# Editing a nanobody against a bS18 acetyltransferase

The target is [ribosomal protein bS18]-alanine N-acetyltransferase from Alcaligenaceae.

Target sequence: MIASSIHLRAMTTADFPAVAAIESQVQTHPWTEQNFRDSYLGFHTMMVSEIAQKVVGFQVLMFGPDEAELLLIGVHPTYQQQGIGRQLLIAAEALAQQKQREAMLLEVRVSNTVAQHFYQRLGYEQVGRRKAYYPTLGGVREDALLFRKALAVPLEDH

Starting nanobody, numbered sequentially along the chain: EVQLVESGGGQVETGGSLRLSCQASGSTPAIQWMAWFRQRPGKEREFVATILMAVIFSTYGSSVKGRFTISRDNAKSTVYLQMNSLKPEDTAVYYCYARMVNSSSWGQGTQVTVSS

Predicted structure:
Amino acid sequence: MIASSIHLRAMTTADFPAVAAIESQVQTHPWTEQNFRDSYLGFHTMMVSEIAQKVVGFQVLMFGPDEAELLLIGVHPTYQQQGIGRQLLIAAEALAQQKQREAMLLEVRVSNTVAQHFYQRLGYEQVGRRKAYYPTLGGVREDALLFRKALAVPLEDH
Amino acid sequence: EVQLVESGGGQVETGGSLRLSCQASGSTPAIQWMAWFRQRPGKEREFVATILMAVIFSTYGSSVKGRFTISRDNAKSTVYLQMNSLKPEDTAVYYCYARMVNSSSWGQGTQVTVSS
């Protein structure tokens, strides 16, 4: 059995079936393969995590002019609670800081307290709320909480 | 607090190689990733390379990709920058950087000078 090192790499179009399958297992309103293709063609930064060359997680990151936004993150249920989500988020933050973005933004459903606590432990703070942002199964839309983490920038006045 | 000490800088001829080291020390939260930045004469500090400490992932600035390699030795709390095919434009002060969850640290810098 191969040692369980986690590898992160750029997502390719060959990954879309595996990524969409993971997404469908972890979201009530999952992105489709076409949604991933649209992000890819839109030049979003898309990454996968692998263990033993098997795709086990993914993320989609968008760069605004001053801030970056984590659009989507997912980890295969079998591989959850092994730090993969944390490492994907750390990689997104490193990339954003490399590109001199001032902060990382993300949204989370008000009902998803597990994810809220996860982000808070990683230094994110709630900075807003967007009414009726997410669809739900009952037809009533759910609010999103907006979370933000300031990223350290290089010193310029040495 | 994390303290970073760079070493391995110096003078080298065009086409030569150098290897920088950055050793982290101190009682601090785990380092999430480390990086090299550089400041060329009269320029702003710019990104060179990043490495994550817990997974296999590294990135490079476009001007150094293919010539520089970042690596780590977690047992020694050290990252390295192997610089090959050096050019006069690589002359700079090279700074080590470390990121923790809620804090970061910079090294003092090490001078690299590439002569023709």

Every structure here is computed, and every binding outcome is judged from those models rather than measured.

1. What happens when the first round changes the binder's phenylalanine 57 to valine, in CDR2? Result: predicted affinity is much lower. In the parent sequence, the best design so far, Phe57 rests against the target's Leu8, Met47, Ala91 and Leu95. With Val57, the binder has no reliable placement. Valine is probably too short to cover this hydrophobic patch, and the edit is dropped.

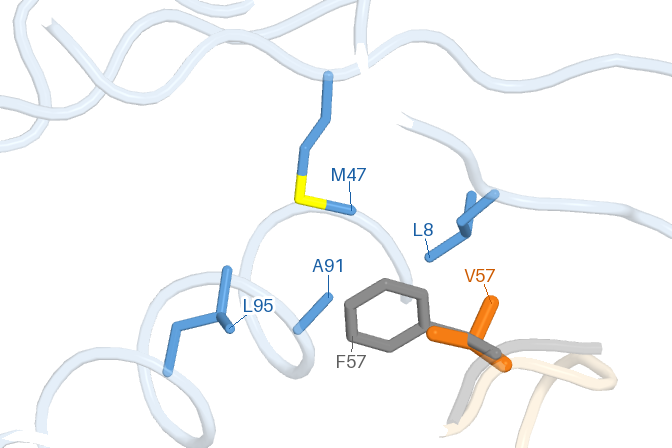
Phenylalanine 57 to valine, overlaid on the parent's pose, with the old side chain gray, the new one orange and target Leu8, Met47, Ala91 and Leu95 blue. These views use one predicted model apiece and draw its polar contacts as dashes; the text goes by what most predictions agree on, which may be fewer bonds.

2. What about changing tryptophan 33 to asparagine in CDR1, along with phenylalanine 57 to leucine? Result: the pair gives much lower predicted affinity and is discarded. The binder's Trp33 had lain against Ala94 and Gln97 on a target helix, near the patch under Phe57. Removing both aromatic side chains leaves the pose uncertain, though this round cannot divide the blame.

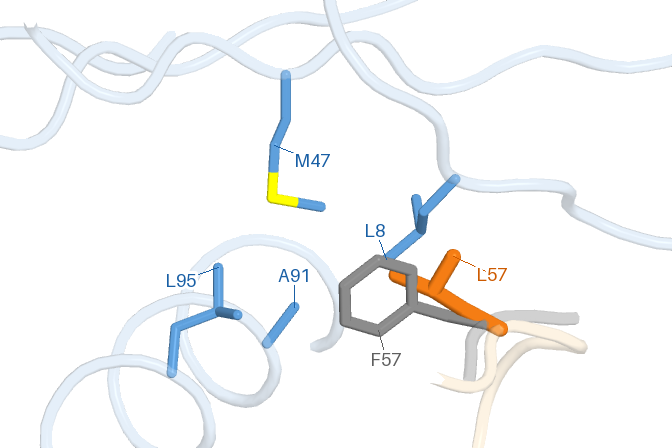
Phenylalanine 57 to leucine, overlaid on the parent's pose beside target Leu8, Met47, Ala91 and Leu95.

3. How does the binder respond to changing valine 55 to alanine in CDR2? Result: predicted affinity is lower, so the parent sequence stays. Val55 touches the target's Ile6, Leu8 and Gln87, whereas Ala55 finds no consistent partner and the binder sits differently. In this sequence, valine's extra bulk may help hold the loop in place.

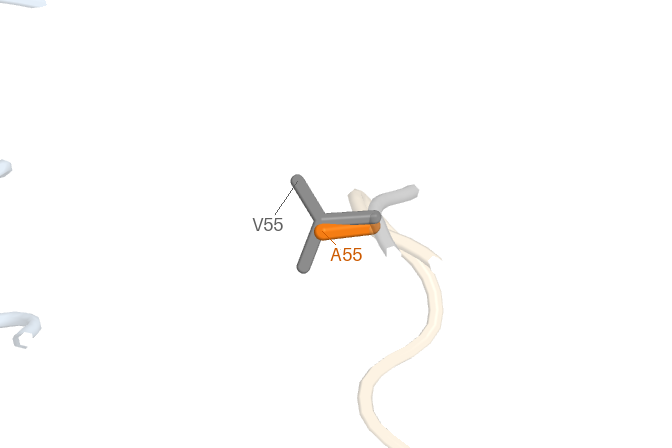
Valine 55 to alanine, with the old binder overlaid on the new pose and no target residue near enough to draw.

4. What does phenylalanine 57 to leucine do by itself? Result: predicted affinity is much lower, and Phe57 stays. No dependable pose emerges, so this edit is damaging even without the asparagine of round 2. Leucine is hydrophobic, but the target patch around Leu8 and Met47 may need the broad, flat face of a ring.

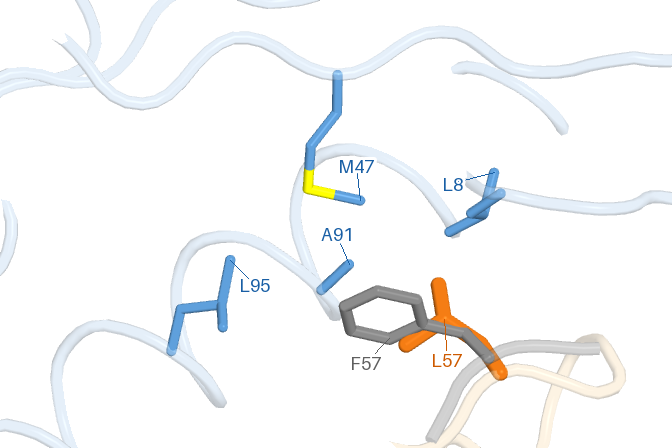
Phenylalanine 57 to leucine, placed in the parent's pose with target Leu8, Met47, Ala91 and Leu95.

5. How does phenylalanine 57 to isoleucine fare? Result: this variant also has much lower predicted affinity and is set aside. The ring's contacts with target Leu8, Met47, Ala91 and Leu95 give way to an uncertain complex. Isoleucine branches close to the backbone and probably cannot fill the same space.

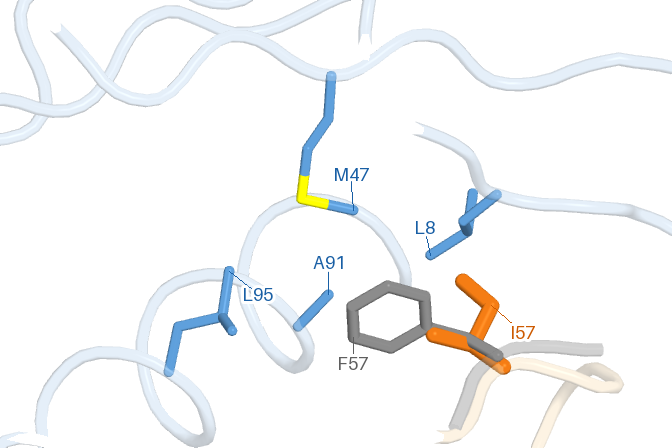
Phenylalanine 57 to isoleucine, overlaid on the parent's pose near target Leu8, Met47, Ala91 and Leu95.

6. What follows from changing isoleucine 56 to leucine, next door in CDR2? Result: predicted affinity ends up much lower, and Ile56 is retained. Its backbone hydrogen-bonds to the backbone of target Ile6 and Leu8, and it leans against target His7. The leucine variant cannot be placed with confidence. Both residues have the same backbone groups, so a plausible explanation is that isoleucine's beta branch favors the extended shape needed for pairing.

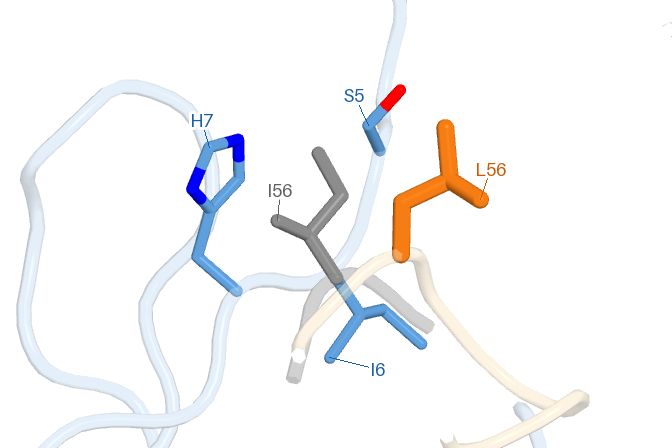
Isoleucine 56 to leucine, overlaid on the parent's pose beside target Ser5, Ile6 and His7.

7. What if CDR3 takes two edits, tyrosine 97 to arginine and arginine 99 to proline? Result: much lower predicted affinity rules the pair out. In the parent sequence, binder Tyr97 touches and hydrogen-bonds to target Gln97, while binder Arg99 sits near the similarly charged target Lys149. The variant has no trustworthy pose. Proline may distort the loop, or the tyrosine ring may be missed, but the effects cannot be separated.

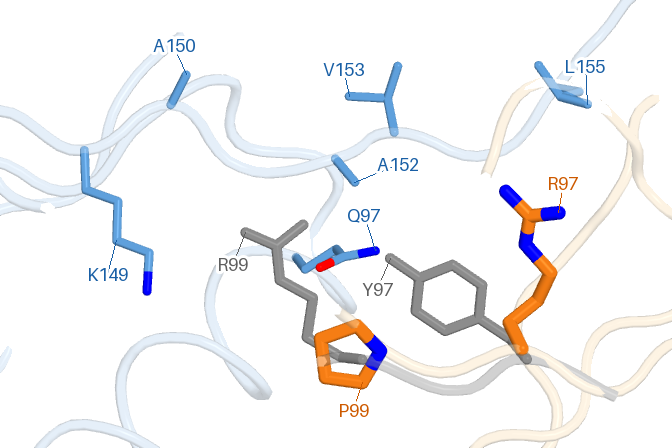
Tyrosine 97 to arginine and arginine 99 to proline, overlaid on the parent's pose with target Gln97, Lys149, Ala150, Ala152, Val153 and Leu155.

8. Where does phenylalanine 57 to methionine leave the binder? Result: its predicted affinity is much lower, and the parent sequence stands. Methionine is long and flexible, yet the model finds no convincing way to seat this variant. That strengthens the inference that the target's Leu8, Met47, Ala91 and Leu95 prefer an aromatic partner.

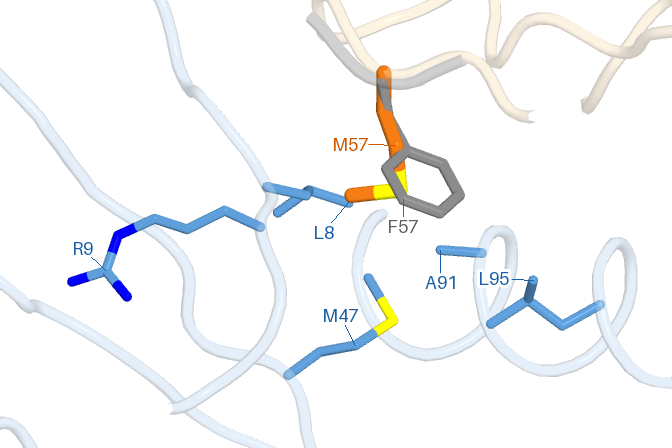
Phenylalanine 57 to methionine, overlaid on the parent's pose with target Leu8, Arg9, Met47, Ala91 and Leu95.

9. What is the effect of tyrosine 97 to phenylalanine in CDR3? Result: predicted affinity is about the same, and the edit is not adopted. Removing the hydroxyl costs the hydrogen bond to target Gln97, and the ring now meets target Val153 instead. Either that bond contributes little or the new nonpolar contact makes up for it.

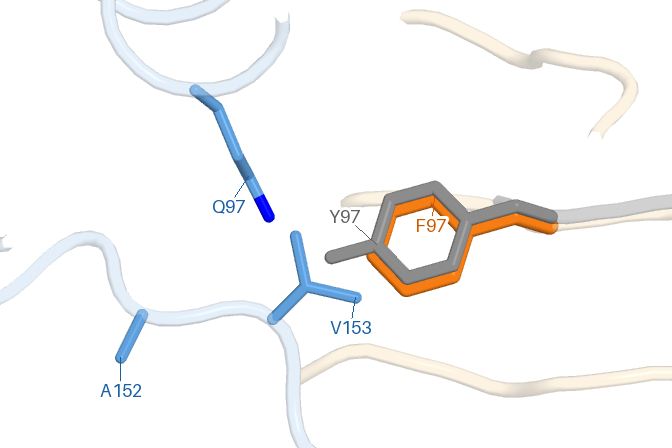
Tyrosine 97 to phenylalanine, with target Gln97, Ala152 and Val153.

10. What comes of changing serine 104 to glutamate, also in CDR3? Result: predicted affinity is higher, and Glu104 joins the parent sequence. Ser104 has no lasting contact with the target, while the longer glutamate just grazes target Gln97 and Val153. Such light contacts do not really explain the gain.

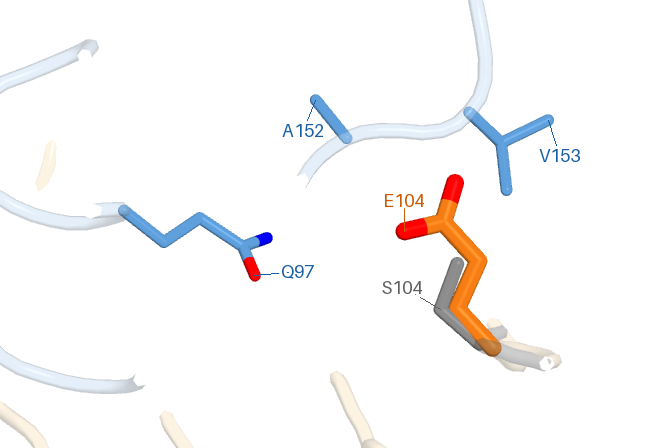
Serine 104 to glutamate, with target Gln97, Ala152 and Val153.

11. How does glutamine 32 to glutamate in CDR1 play out? Result: the edit brings higher predicted affinity and is carried forward. Like the glutamine, Glu32 lies against target Ile90, but its negative charge adds a salt bridge to target Arg86. That attraction seems to outweigh any repulsion from the target's nearby Glu93.

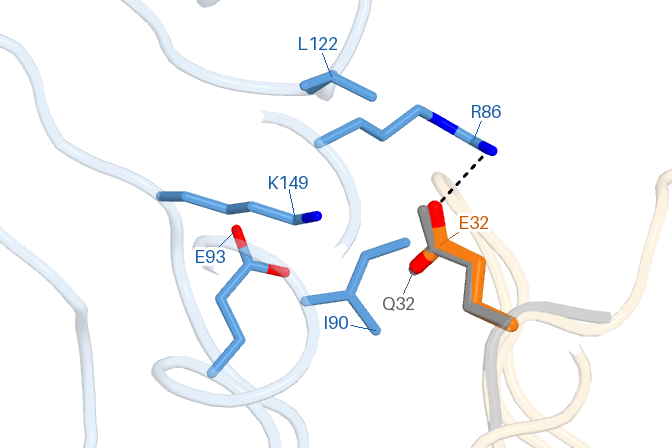
Glutamine 32 to glutamate, with target Arg86, Ile90, Glu93, Leu122 and Lys149.

12. What happens with threonine 50 to tryptophan and valine 55 to tryptophan, both in CDR2? Result: predicted affinity is much lower, and neither edit is kept. Before, Thr50 only brushes target Ala94, and Val55 nestles against target Ile6, Leu8 and Gln87. Afterwards the binder moves to another surface. Trp50 hydrogen-bonds to target Asp66 near Met62 and Pro65, and Trp55 to target Glu107 near Arg129 and Leu146. One or both rings may be too bulky for the original site.

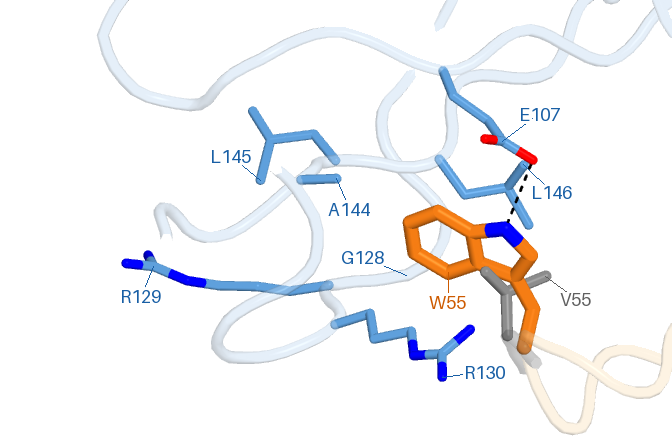
Valine 55 to tryptophan, with the old binder overlaid on the new pose near target Glu107, Gly128, Arg129, Arg130, Ala144, Leu145 and Leu146.

13. What does pairing tryptophan 33 to tyrosine with valine 55 to alanine do? Result: predicted affinity is higher, and both edits enter the parent sequence. Tyr33 keeps tryptophan's contacts with target Ala94 and Gln97 and adds a hydrogen bond to the latter. Ala55 holds valine's place against target Ile6, Leu8 and Gln87, and binder Arg99 gains a hydrogen bond to the backbone of target Ala150. The new bonds may explain the gain, but neither edit can claim it alone. Alanine lowered predicted affinity in round 3, so its effect appears to depend on the rest of the sequence.

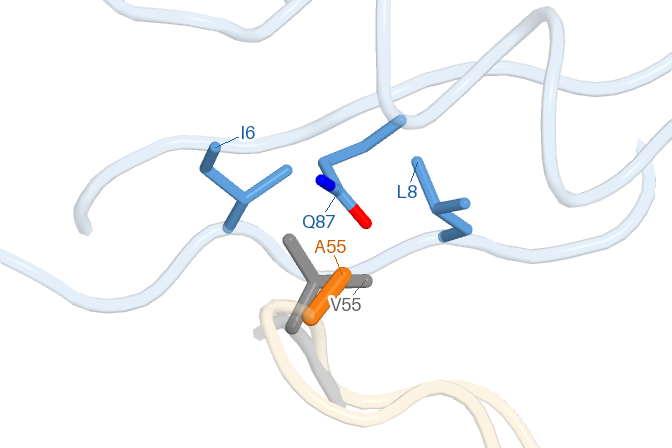
Valine 55 to alanine, with target Ile6, Leu8 and Gln87.

14. What about tyrosine 33 to phenylalanine together with leucine 52 to tyrosine in CDR2? Result: the combination has much lower predicted affinity and is dropped. The binder's position becomes uncertain. Phe33 lacks the hydroxyl for bonding to target Gln97, and Tyr52 may crowd target Ile90 and Ala91, where leucine sat. Either edit could contribute.

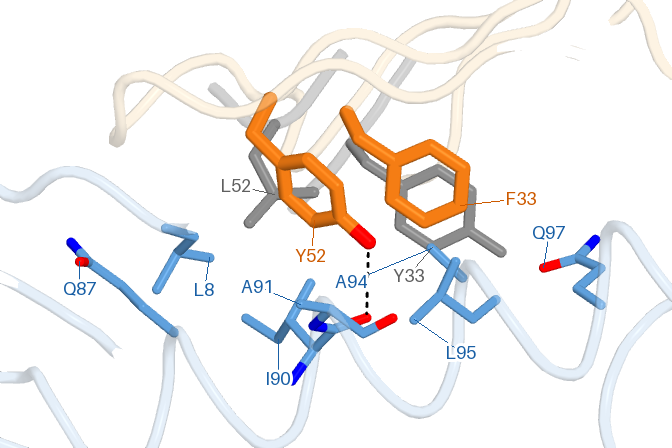
Tyrosine 33 to phenylalanine and leucine 52 to tyrosine, with target Leu8, Gln87, Ile90, Ala91, Ala94, Leu95 and Gln97.

15. How do phenylalanine 57 to tyrosine and glutamate 104 to aspartate fare together? Result: predicted affinity is essentially unchanged, so the parent sequence stays. Tyr57 still covers target Leu8, Met47 and Ala91, though no longer Leu95. Asp104 settles against target Val153, which glutamate only skimmed, and the binder's Arg45 picks up target Leu155. Preserving both the ring and the negative charge may be why the pair is tolerated.

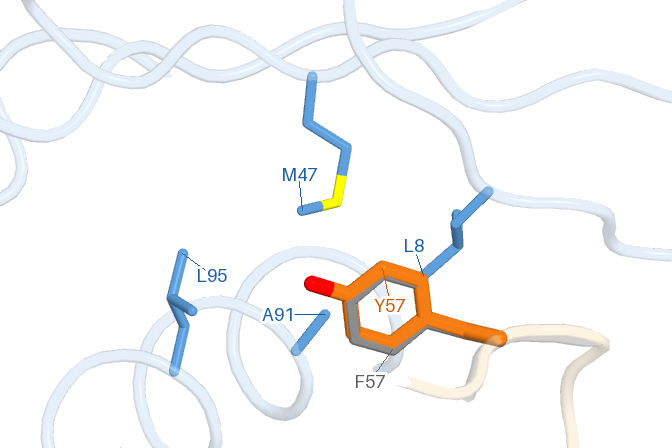
Phenylalanine 57 to tyrosine, with target Leu8, Met47, Ala91 and Leu95.

16. What does leucine 52 to tyrosine do on its own? Result: predicted affinity is much lower, and Leu52 remains. Leucine fits against Ile90 and Ala91 on the target helix, whereas tyrosine yields no reliable pose, perhaps because its larger, polar-tipped side chain lacks room. This edit is enough to account for round 14, leaving the effect of Phe33 unknown.

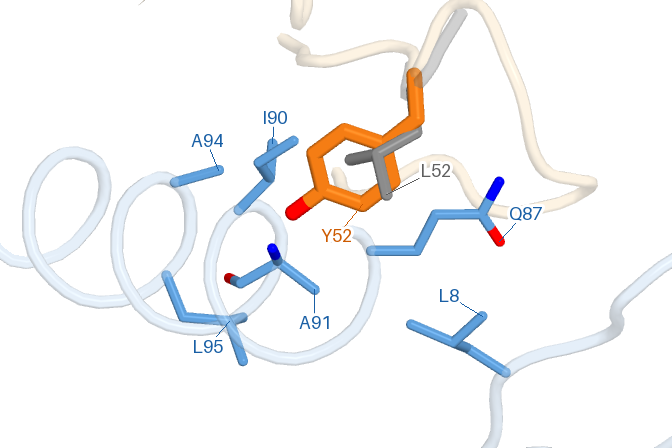
Leucine 52 to tyrosine, with target Leu8, Gln87, Ile90, Ala91, Ala94 and Leu95.

17. What follows from changing phenylalanine 57 to tryptophan? Result: predicted affinity holds roughly level, and Phe57 is kept. Trp57 retains the contacts with target Leu8, Met47, Ala91 and Leu95 and also reaches Ala94. Meanwhile, binder Leu52 loses target Ile90, and binder Ala55 loses target Leu8. The larger ring's reach may come at its neighbors' expense.

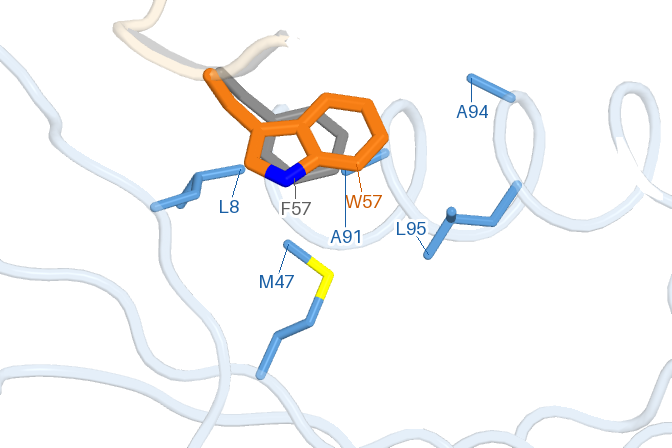
Phenylalanine 57 to tryptophan, with target Leu8, Met47, Ala91, Ala94 and Leu95.

The best design overall comes from round 13. It combines glutamine 32 to glutamate, tryptophan 33 to tyrosine, valine 55 to alanine and serine 104 to glutamate. Its predicted affinity is much higher than the starting nanobody's, and its interface is modelled with confidence.

Final sequence: EVQLVESGGGQVETGGSLRLSCQASGSTPAIEYMAWFRQRPGKEREFVATILMAAIFSTYGSSVKGRFTISRDNAKSTVYLQMNSLKPEDTAVYYCYARMVNSESWGQGTQVTVSS

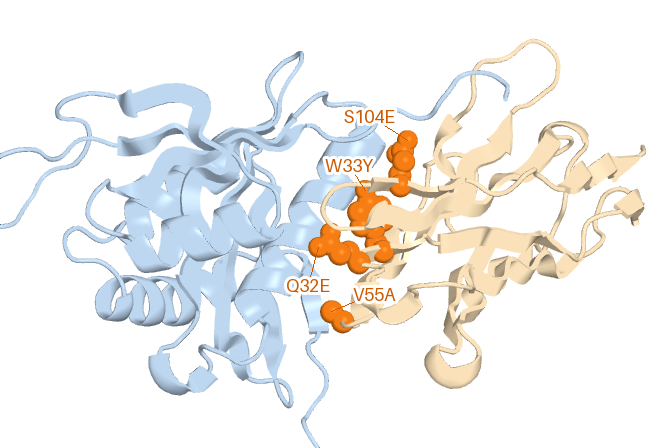
The whole final complex, with the target pale blue, the binder pale orange and the side chains that differ from the start as orange spheres.

What does this target want from a binder? The predictions favor a closely fitted CDR2. Position 57 needs an aromatic ring over target Leu8, Met47 and Ala91: phenylalanine and tryptophan serve about equally, as does tyrosine when tried alongside Asp104. Isoleucine is favored over leucine at 56, where the binder's backbone pairs with target Ile6 and Leu8. Leucine suits 52, against target Ile90 and Ala91, and a small nonpolar residue suits 55, although alanine is favored only in the company of Glu32, Tyr33 and Glu104.

Around that core, the models favor glutamate at 32 facing target Arg86, tyrosine at 33 (tested with Ala55) bonding to target Gln97, and an acidic residue at 104. Binder position 97 accepts tyrosine or phenylalanine. The final interface also uses the binder's Phe47 and Thr59 at target Gln98, Phe37 at target Pro154, and Val101 at target Leu122 and Lys149, though no round tests them.

The predictions argue against valine, leucine, isoleucine or methionine at 57, leucine at 56 and tyrosine at 52. They also disfavor tryptophans at both 50 and 55, and arginine at 97 paired with proline at 99.